# Designing a minibinder against an excisionase-family protein

The target is a DNA binding domain-containing protein of the excisionase family, from Bacteroidota.

Target sequence: METILEKTSKRDQKIVKALEPKVAELSAQILNSKSEAVTLHFSGHGDGLEVPKSALMLFFTILEKMASNSSFAILFSGNDEEISTQQAAEILGVSRPFLVNLLEKGEIPFHKVGSHRRVKMEDLIKYEKKLKKARKESLDFLAEQAQKLKMGY

Starting binder sequence: NEILRRVFAARIDLEGTERRLDRAEARARRNGDPLALALVFFYMEELDRDIEQFKRAARTILEELRKRS

A model of the two together, with the target as the first chain:
């Protein structure tokens, strides 16, 4: 598992924050495009650079993180990589006993190698996405109710 | 009063997550583990945004329900 730790300088953060409206506009335009690739043009260069749409979306995601955070980490891992319970707990931001309880309840698939539990990185990511979705839905519900009450409904 | 129950549930979830991340930060700093520390900061930043969204909604809900009591 490879990690990049980024510390965004105040100078760079100021530049990226100024770009946010343009990045939002371009992101929307690219998402609506039917092409799977986008041609980038640089001033003073004749031919464009054709890049995958997915690569541009990752780039814009990195810019967004730089604008909103002074530091962050990017994790690179294969879907079939298996990790220890300690590593899984660290990735989820929980204690190891809490993680083991999730495994034993069947919340996250695992298997044993000897006495050691192993978790696929893919399954950990799926669980994390499920939790984030549930929290987002709960918070969106409260925001909707607040708006309705404010409007007198 | 289901709305209030959901407000309290969301608050408990956010506060519990905050405590777990505080403990994870302390452990990462003690162990000198830069990967663990980076992950904690990543989750703390996400949590801060969720807390702000919660506070805005909860404040409005409590104010409006008080007007109706």
């Amino acid at each position: 598992m490879e990690t990049i730790l980024e510390k965004t300088s105040k100078r760079d953060q100021k530049i990226v924050k100024a770009l946010e409206p343009k990045v939002a506009e371009l992101s929307a335009q690219i998402l609506n495009s039917k092409s799977e690739a986008v041609t980038l043009h640089f001033s003073g260069h004749g031919d464009g650079l054709e890049v995958p749409k997915s690569a541009l979306m990752l780039f814009f995601t990195i810019l967004e993180k730089m604008a909103s955070n002074s530091s962050f980490a990017i994790l690179f891992s294969g879907n079939d990589e298996e990790i220890s319970t300690q590593q899984a707990a660290e990735i989820l931001g929980v204690s190891r006993p809490f993680l083991v309880n999730l495994l034993e309840k069947g919340e996250i698939p695992f298997h044993k190698v000897g006495s050691h539990r192993r978790v696929k990185m893919e399954d950990l990511i799926k669980y994390e996405k499920k939790l984030k979705k549930a929290r987002k839905e709960s918070l969106d519900f409260l925001a909707e109710q607040a708006q309705k009450l404010k409007m007198g409904y | 009063n289901e709305i209030l129950r959901r407000v309290f549930a969301a608050r408990i979830d956010l506060e519990g997550t905050e405590r777990r991340l505080d403990r994870a930060e302390a452990r990462a700093r003690r162990n000198g583990d830069p990967l663990a520390l980076a992950l904690v900061f990543f989750y703390m930043e996400e949590l801060d945004r969720d807390i702000e969204q919660f506070k805005r909604a909860a404040r409005t809900i409590l104010e409006e329900l008080r007007k109706r009591s």

All structures and binding effects here are model predictions, and experiments might show otherwise.

## 1. Q53->R and I61->N

Consider Q53->R with I61->N, which greatly worsens predicted binding relative to the starting design, our baseline. On binder helix 2, R53 trades hydrogen bonds to target L139 and D140 for a salt bridge with D140. Binder I61 lies against target L142, Q145, A146 and L149; asparagine hydrogen-bonds to the L142 backbone but covers less of this patch, and the pose shifts. A polar group on this largely hydrophobic surface is the likelier cost.

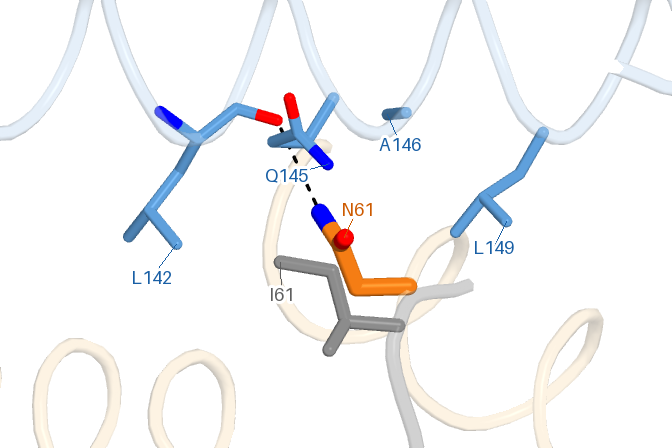
Binder I61->N, with the old side chain gray, the new one orange, and target L142, Q145, A146 and L149 blue. Only one of the repeated predictions is pictured each time, with dashes for its possible hydrogen bonds; a bond that most other predictions lack is treated as absent in the text.

## 2. E46->Y and E64->M

Modelling E46->Y with E64->M places the mutant far below the baseline. Binder E46 originally forms a salt bridge with target K132, and binder E64 rests against target L149 and K150. The mutant has no reliable pose, but removing negative charges near lysines plausibly hurts.

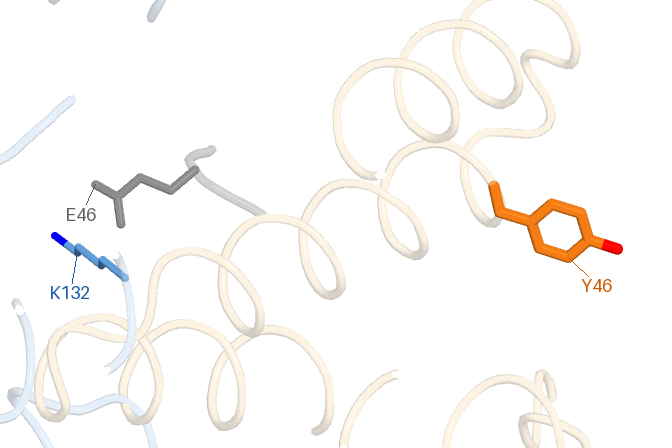
Binder E46->Y, overlaid on the baseline pose beside target K132.

## 3. L14->F and R49->K

The L14->F, R49->K mutant is predicted to bind far worse. In the baseline, L14 on binder helix 1 leans on target R135, while binder R49 has no lasting partner. The mutant cannot be placed with confidence, so the cause stays open.

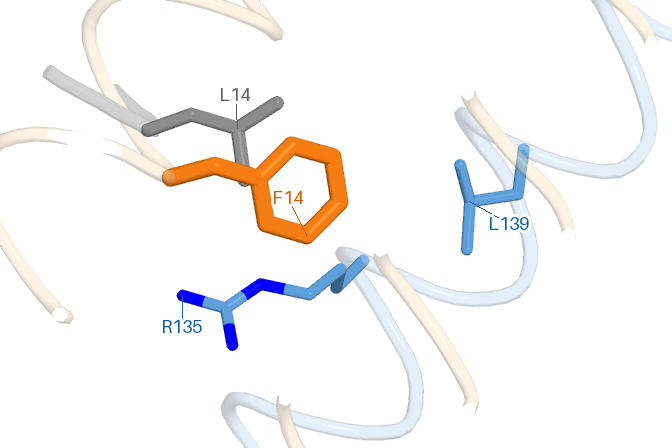
Binder L14->F with target R135 and L139.

## 4. L14->F, T17->S and E64->S

Consider L14->F, T17->S and E64->S, which together worsen predicted binding. Binder F14 reaches target L139 as well as R135, and binder S17 keeps the hydrogen bond to R135, but the short S64 loses target K150. Binder D50 also loses its salt bridge to R135, and binder Q53 its hydrogen bonds. These losses may outweigh the added aromatic contact.

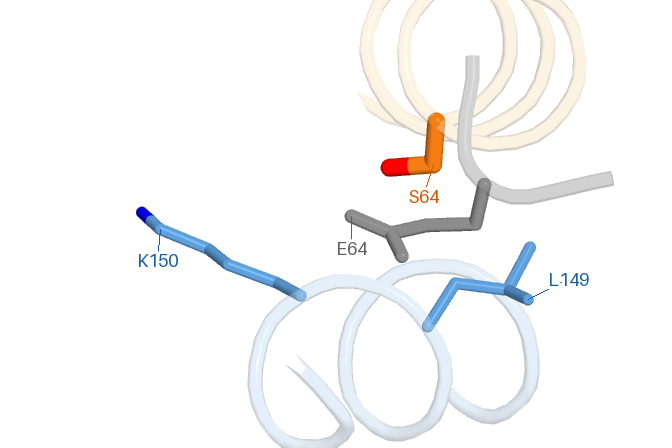
Binder E64->S with target L149 and K150.

## 5. R49->K and Q53->N

Modelling R49->K with Q53->N puts the mutant about level with the baseline, which is retained. Binder K49 only grazes target S68 and N69, and the shorter N53 gives up glutamine's hydrogen bonds to target L139 and D140. Those bonds therefore seem dispensable here.

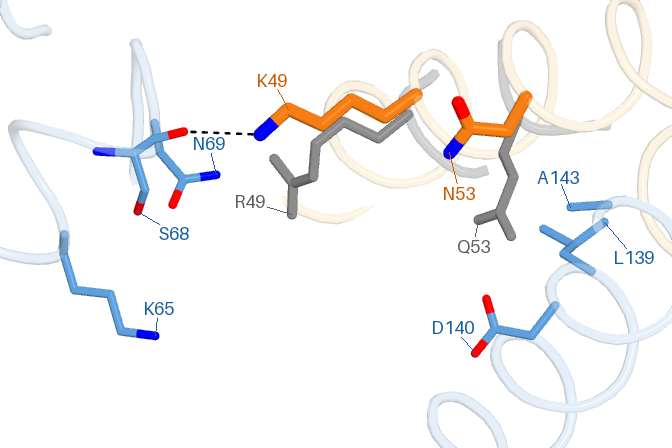
Binder Q53->N and R49->K with target K65, S68, N69, L139 and D140.

## 6. F42->V, R49->N and D50->P

The F42->V, R49->N, D50->P mutant is expected to bind far worse. Binder F42 and R49 make little contact in the baseline, whereas D50 forms a salt bridge with target R135 and touches target L139. No dependable pose emerges. Proline removes that charge and probably distorts helix 2, though its effect is not isolated.

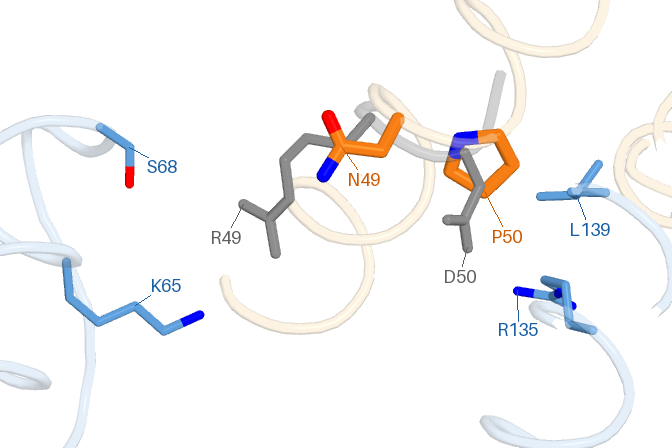
Binder D50->P and R49->N, overlaid on the baseline pose near target K65, S68, R135 and L139.

## 7. D13->F, Q53->R and F54->S

Consider D13->F, Q53->R and F54->S, which sharply weaken predicted binding. Binder F13 touches target R135 without aspartate's salt bridge, while binder R53 again pairs with target D140. Binder F54 covers target L139 and L142, but serine merely brushes L139. Hydrogen bonds from binder T17 and Y43 also disappear. Uncovering the leucines is a plausible contributor.

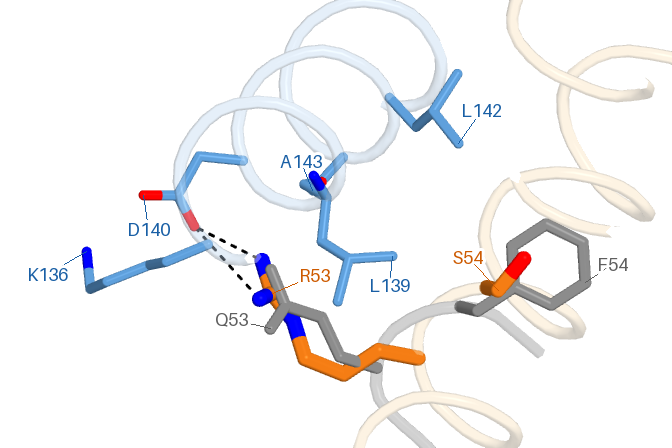
Binder Q53->R and F54->S with target L139, D140 and L142.

## 8. I3->L, L14->R and L35->F

Prediction places I3->L, L14->R and L35->F together far below the baseline. Originally, binder I3 meets target Q145, binder L14 meets target R135, and binder L35 skims target M1, T3 and L75. The new arrangement is uncertain, but arginine at position 14 could repel R135.

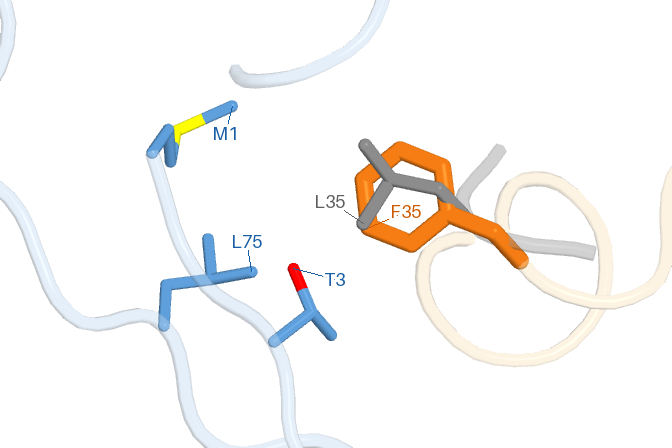
Binder L35->F, overlaid on the baseline pose near target M1, T3 and L75.

## 9. D13->N and F42->Y

The D13->N, F42->Y mutant is computed to bind far worse. Neutral asparagine cannot reproduce the salt bridge from binder D13 to target R135, and tyrosine adds a hydroxyl to a ring only lightly touching target K65 and K132. Charge loss would also fit mutant 7, but without a trustworthy pose this remains a guess.

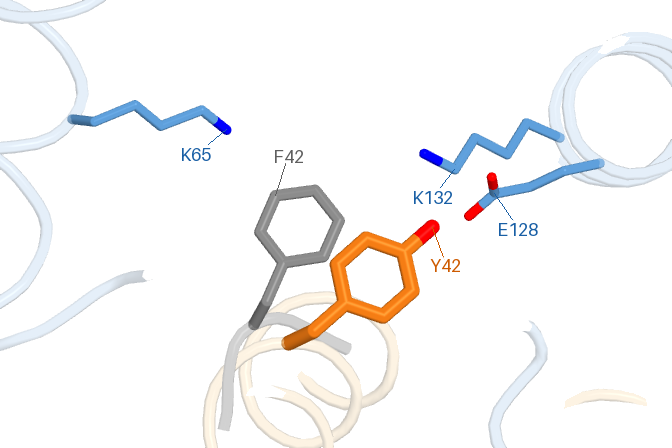
Binder F42->Y, overlaid on the baseline pose near target K65, E128 and K132.

## 10. Y43->L, D50->S and E64->L

Consider Y43->L, D50->S and E64->L, which greatly worsen modelled binding. Binder Y43 sits against target I91, L92, G93 and E128, hydrogen-bonding to E128 and the I91 backbone. Leucine offers neither ring nor hydroxyl, and the other substitutions remove acids beside target R135 and K150. The pose is unresolved, and any of these losses could matter.

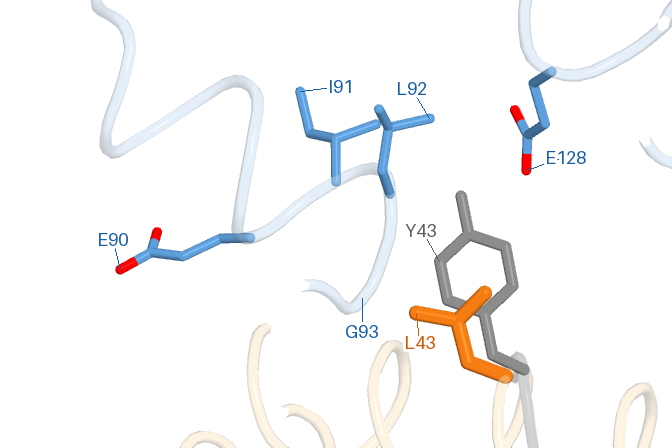
Binder Y43->L, overlaid on the baseline pose near target I91, L92, G93 and E128.

## 11. R6->N, E45->K and E64->R

Modelling R6->N, E45->K and E64->R places the mutant far below the baseline. Binder R6 originally lies along target F141, binder E45 has no stable contact, and binder E64 adjoins target L149 and K150. No clear pose results, though new positive charges near target lysines may be unfavorable.

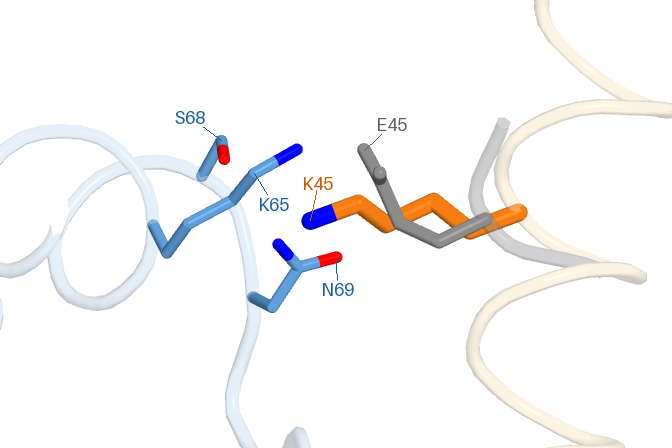
Binder E45->K, overlaid on the baseline pose near target K65, S68 and N69.

## 12. L35->M and F54->L

The L35->M, F54->L mutant is predicted to bind worse. Binder M35 makes firmer contact with target M1, while binder L54 keeps target L139 but loses L142. Binder V7 and R20 gain contacts with target L142 and L92 respectively, and binder Y43 loses its hydrogen bond to target E128. As with serine, a smaller side chain at 54 seems unable to span the leucine patch.

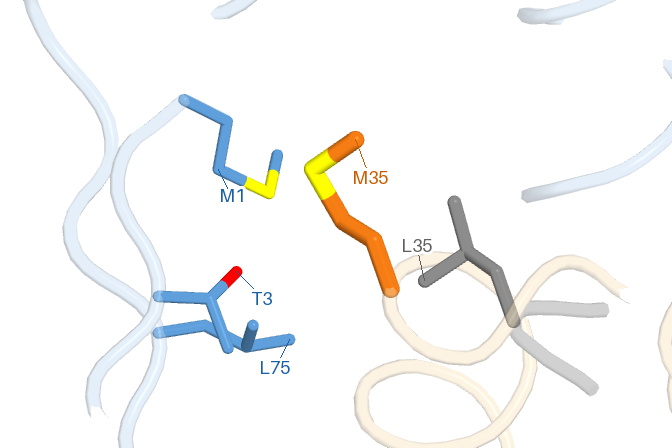
Binder L35->M with target M1, T3 and L75.

## 13. L21->M, A57->K and R68->S

Consider L21->M, A57->K and R68->S, which strongly reduce predicted binding. In the baseline, binder L21 touches target G93, binder A57 sits against target L142, and binder R68 hydrogen-bonds to the backbone of target L149. The mutant's placement is uncertain, but a long, charged lysine may fit poorly in alanine's space.

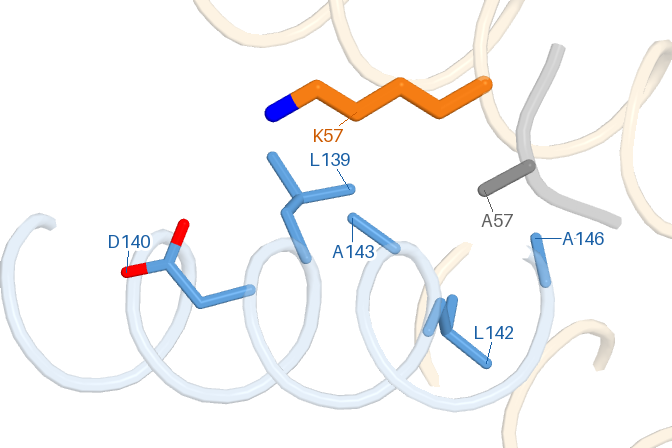
Binder A57->K with target L139, L142, A143 and A146.

## 14. L39->D and E45->R

Prediction puts L39->D with E45->R far below the baseline. Binder L39 originally contacts target I91, while binder E45 has no consistent partner. No reliable pose is found. Aspartate may suit that hydrophobic contact poorly, and the charge reversal at 45 could also contribute.

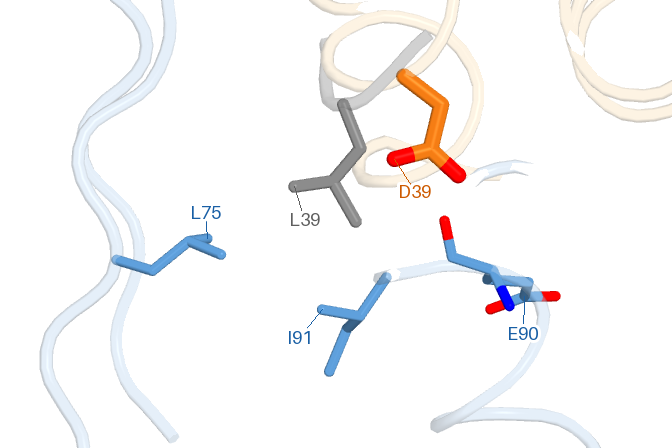
Binder L39->D, overlaid on the baseline pose near target L75, E90 and I91.

## 15. L35->E and Y43->W

The L35->E, Y43->W mutant is predicted to bind better and becomes the baseline. Binder E35 settles against target M1. Binder W43 loses tyrosine's hydrogen bonds but lays its broader ring on target I91, L92 and E128, suggesting that aromatic surface matters more here than the hydroxyl.

Binder R20 gains a salt bridge with target E128, binder R20 and R23 hydrogen-bond to the target backbone at L92 and G93 respectively, and binder D33 no longer sits near the like-charged target E90. Neither substitution can be credited alone.

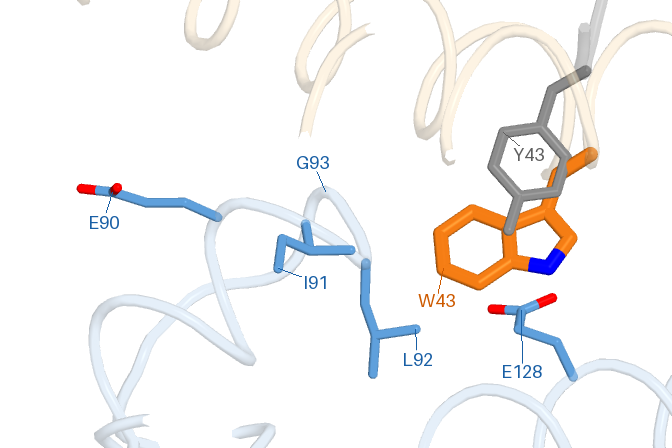
Binder Y43->W with target I91, L92, G93 and E128.

## 16. R6->E and F42->V

Consider R6->E with F42->V, which leaves predicted binding far weaker than the new baseline's. There, binder R6 rests on target F141 and binder F42 just reaches target K129. Glutamate would forfeit any cation–aromatic attraction, and valine favors helices poorly, but no dependable pose is available to support either explanation.

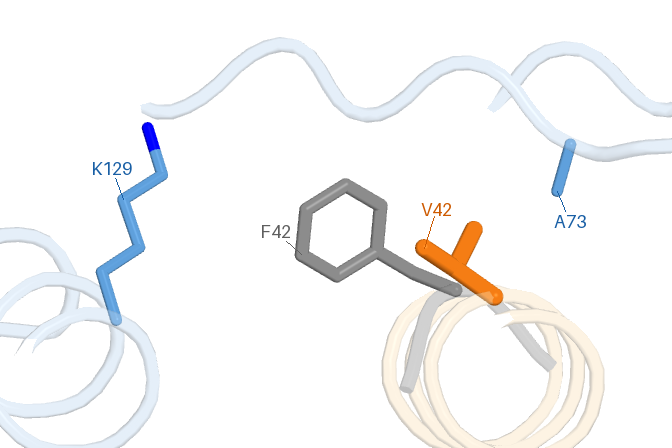
Binder F42->V, overlaid on the baseline pose near target A73 and K129.

## 17. A24->G, R27->N and Q53->R

Modelling A24->G, R27->N and Q53->R places the mutant far above the baseline, and all three are kept. Binder G24, like alanine, only skims the target around I91. Binder N27 retains arginine's contact with target E90 and adds a hydrogen bond to its backbone. Binder R53 exchanges hydrogen bonds for a salt bridge with target D140.

Binder A36 replaces L39 against target I91, while binder R23 and L47 settle against target G93 and R135 respectively. Smaller residues on helix 1 may allow a closer fit. R53 forms the same bridge in mutants 1 and 7, so that bridge does not guarantee a gain.

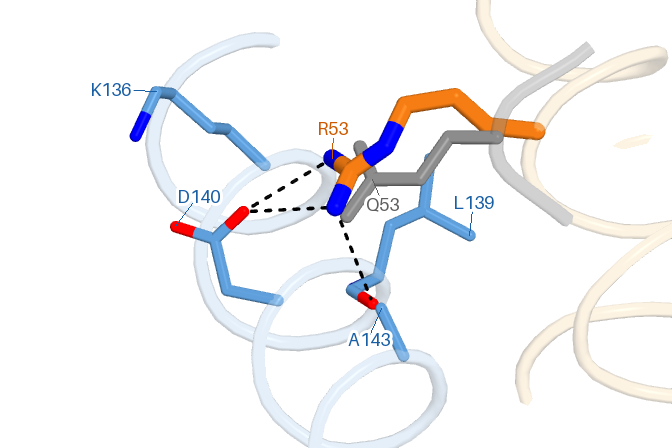
Binder Q53->R with target K136, L139, D140 and A143.

## What the target wants from a binder

The best design carries A24->G, R27->N, L35->E, Y43->W and Q53->R, and is predicted to bind far better than the start.

Final binder sequence: NEILRRVFAARIDLEGTERRLDRGEANARRNGDPEALALVFFWMEELDRDIERFKRAARTILEELRKRS

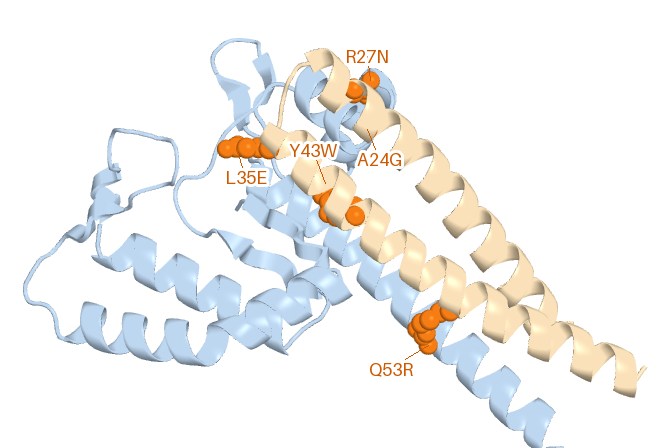
The final complex, with the target pale blue, the binder pale orange, and side chains that differ from the start as orange spheres.

The predictions favor a hydrophobic face on binder helix 2: aromatic F54, small A57, and aliphatic I61 and L65 along target L139, L142, A146 and L149. They also favor a large aromatic at binder position 43, against target I91, L92, I125 and E128.

Around this core, they favor complementary charges, with binder R20, D50 and R53 facing target E128, R135 and D140 respectively. Hydrogen-bond donors at binder positions 20, 23 and 27 engage the target backbone from E90 to G93. Binder R6, L14 and E64 appear worth keeping against target F141, R135 and K150.

Because every mutant combines substitutions, these preferences are inferences. The predictions argue against shrinking binder F54, putting polar residues on the hydrophobic face, placing proline in helix 2, or removing acids near the target's basic side chains.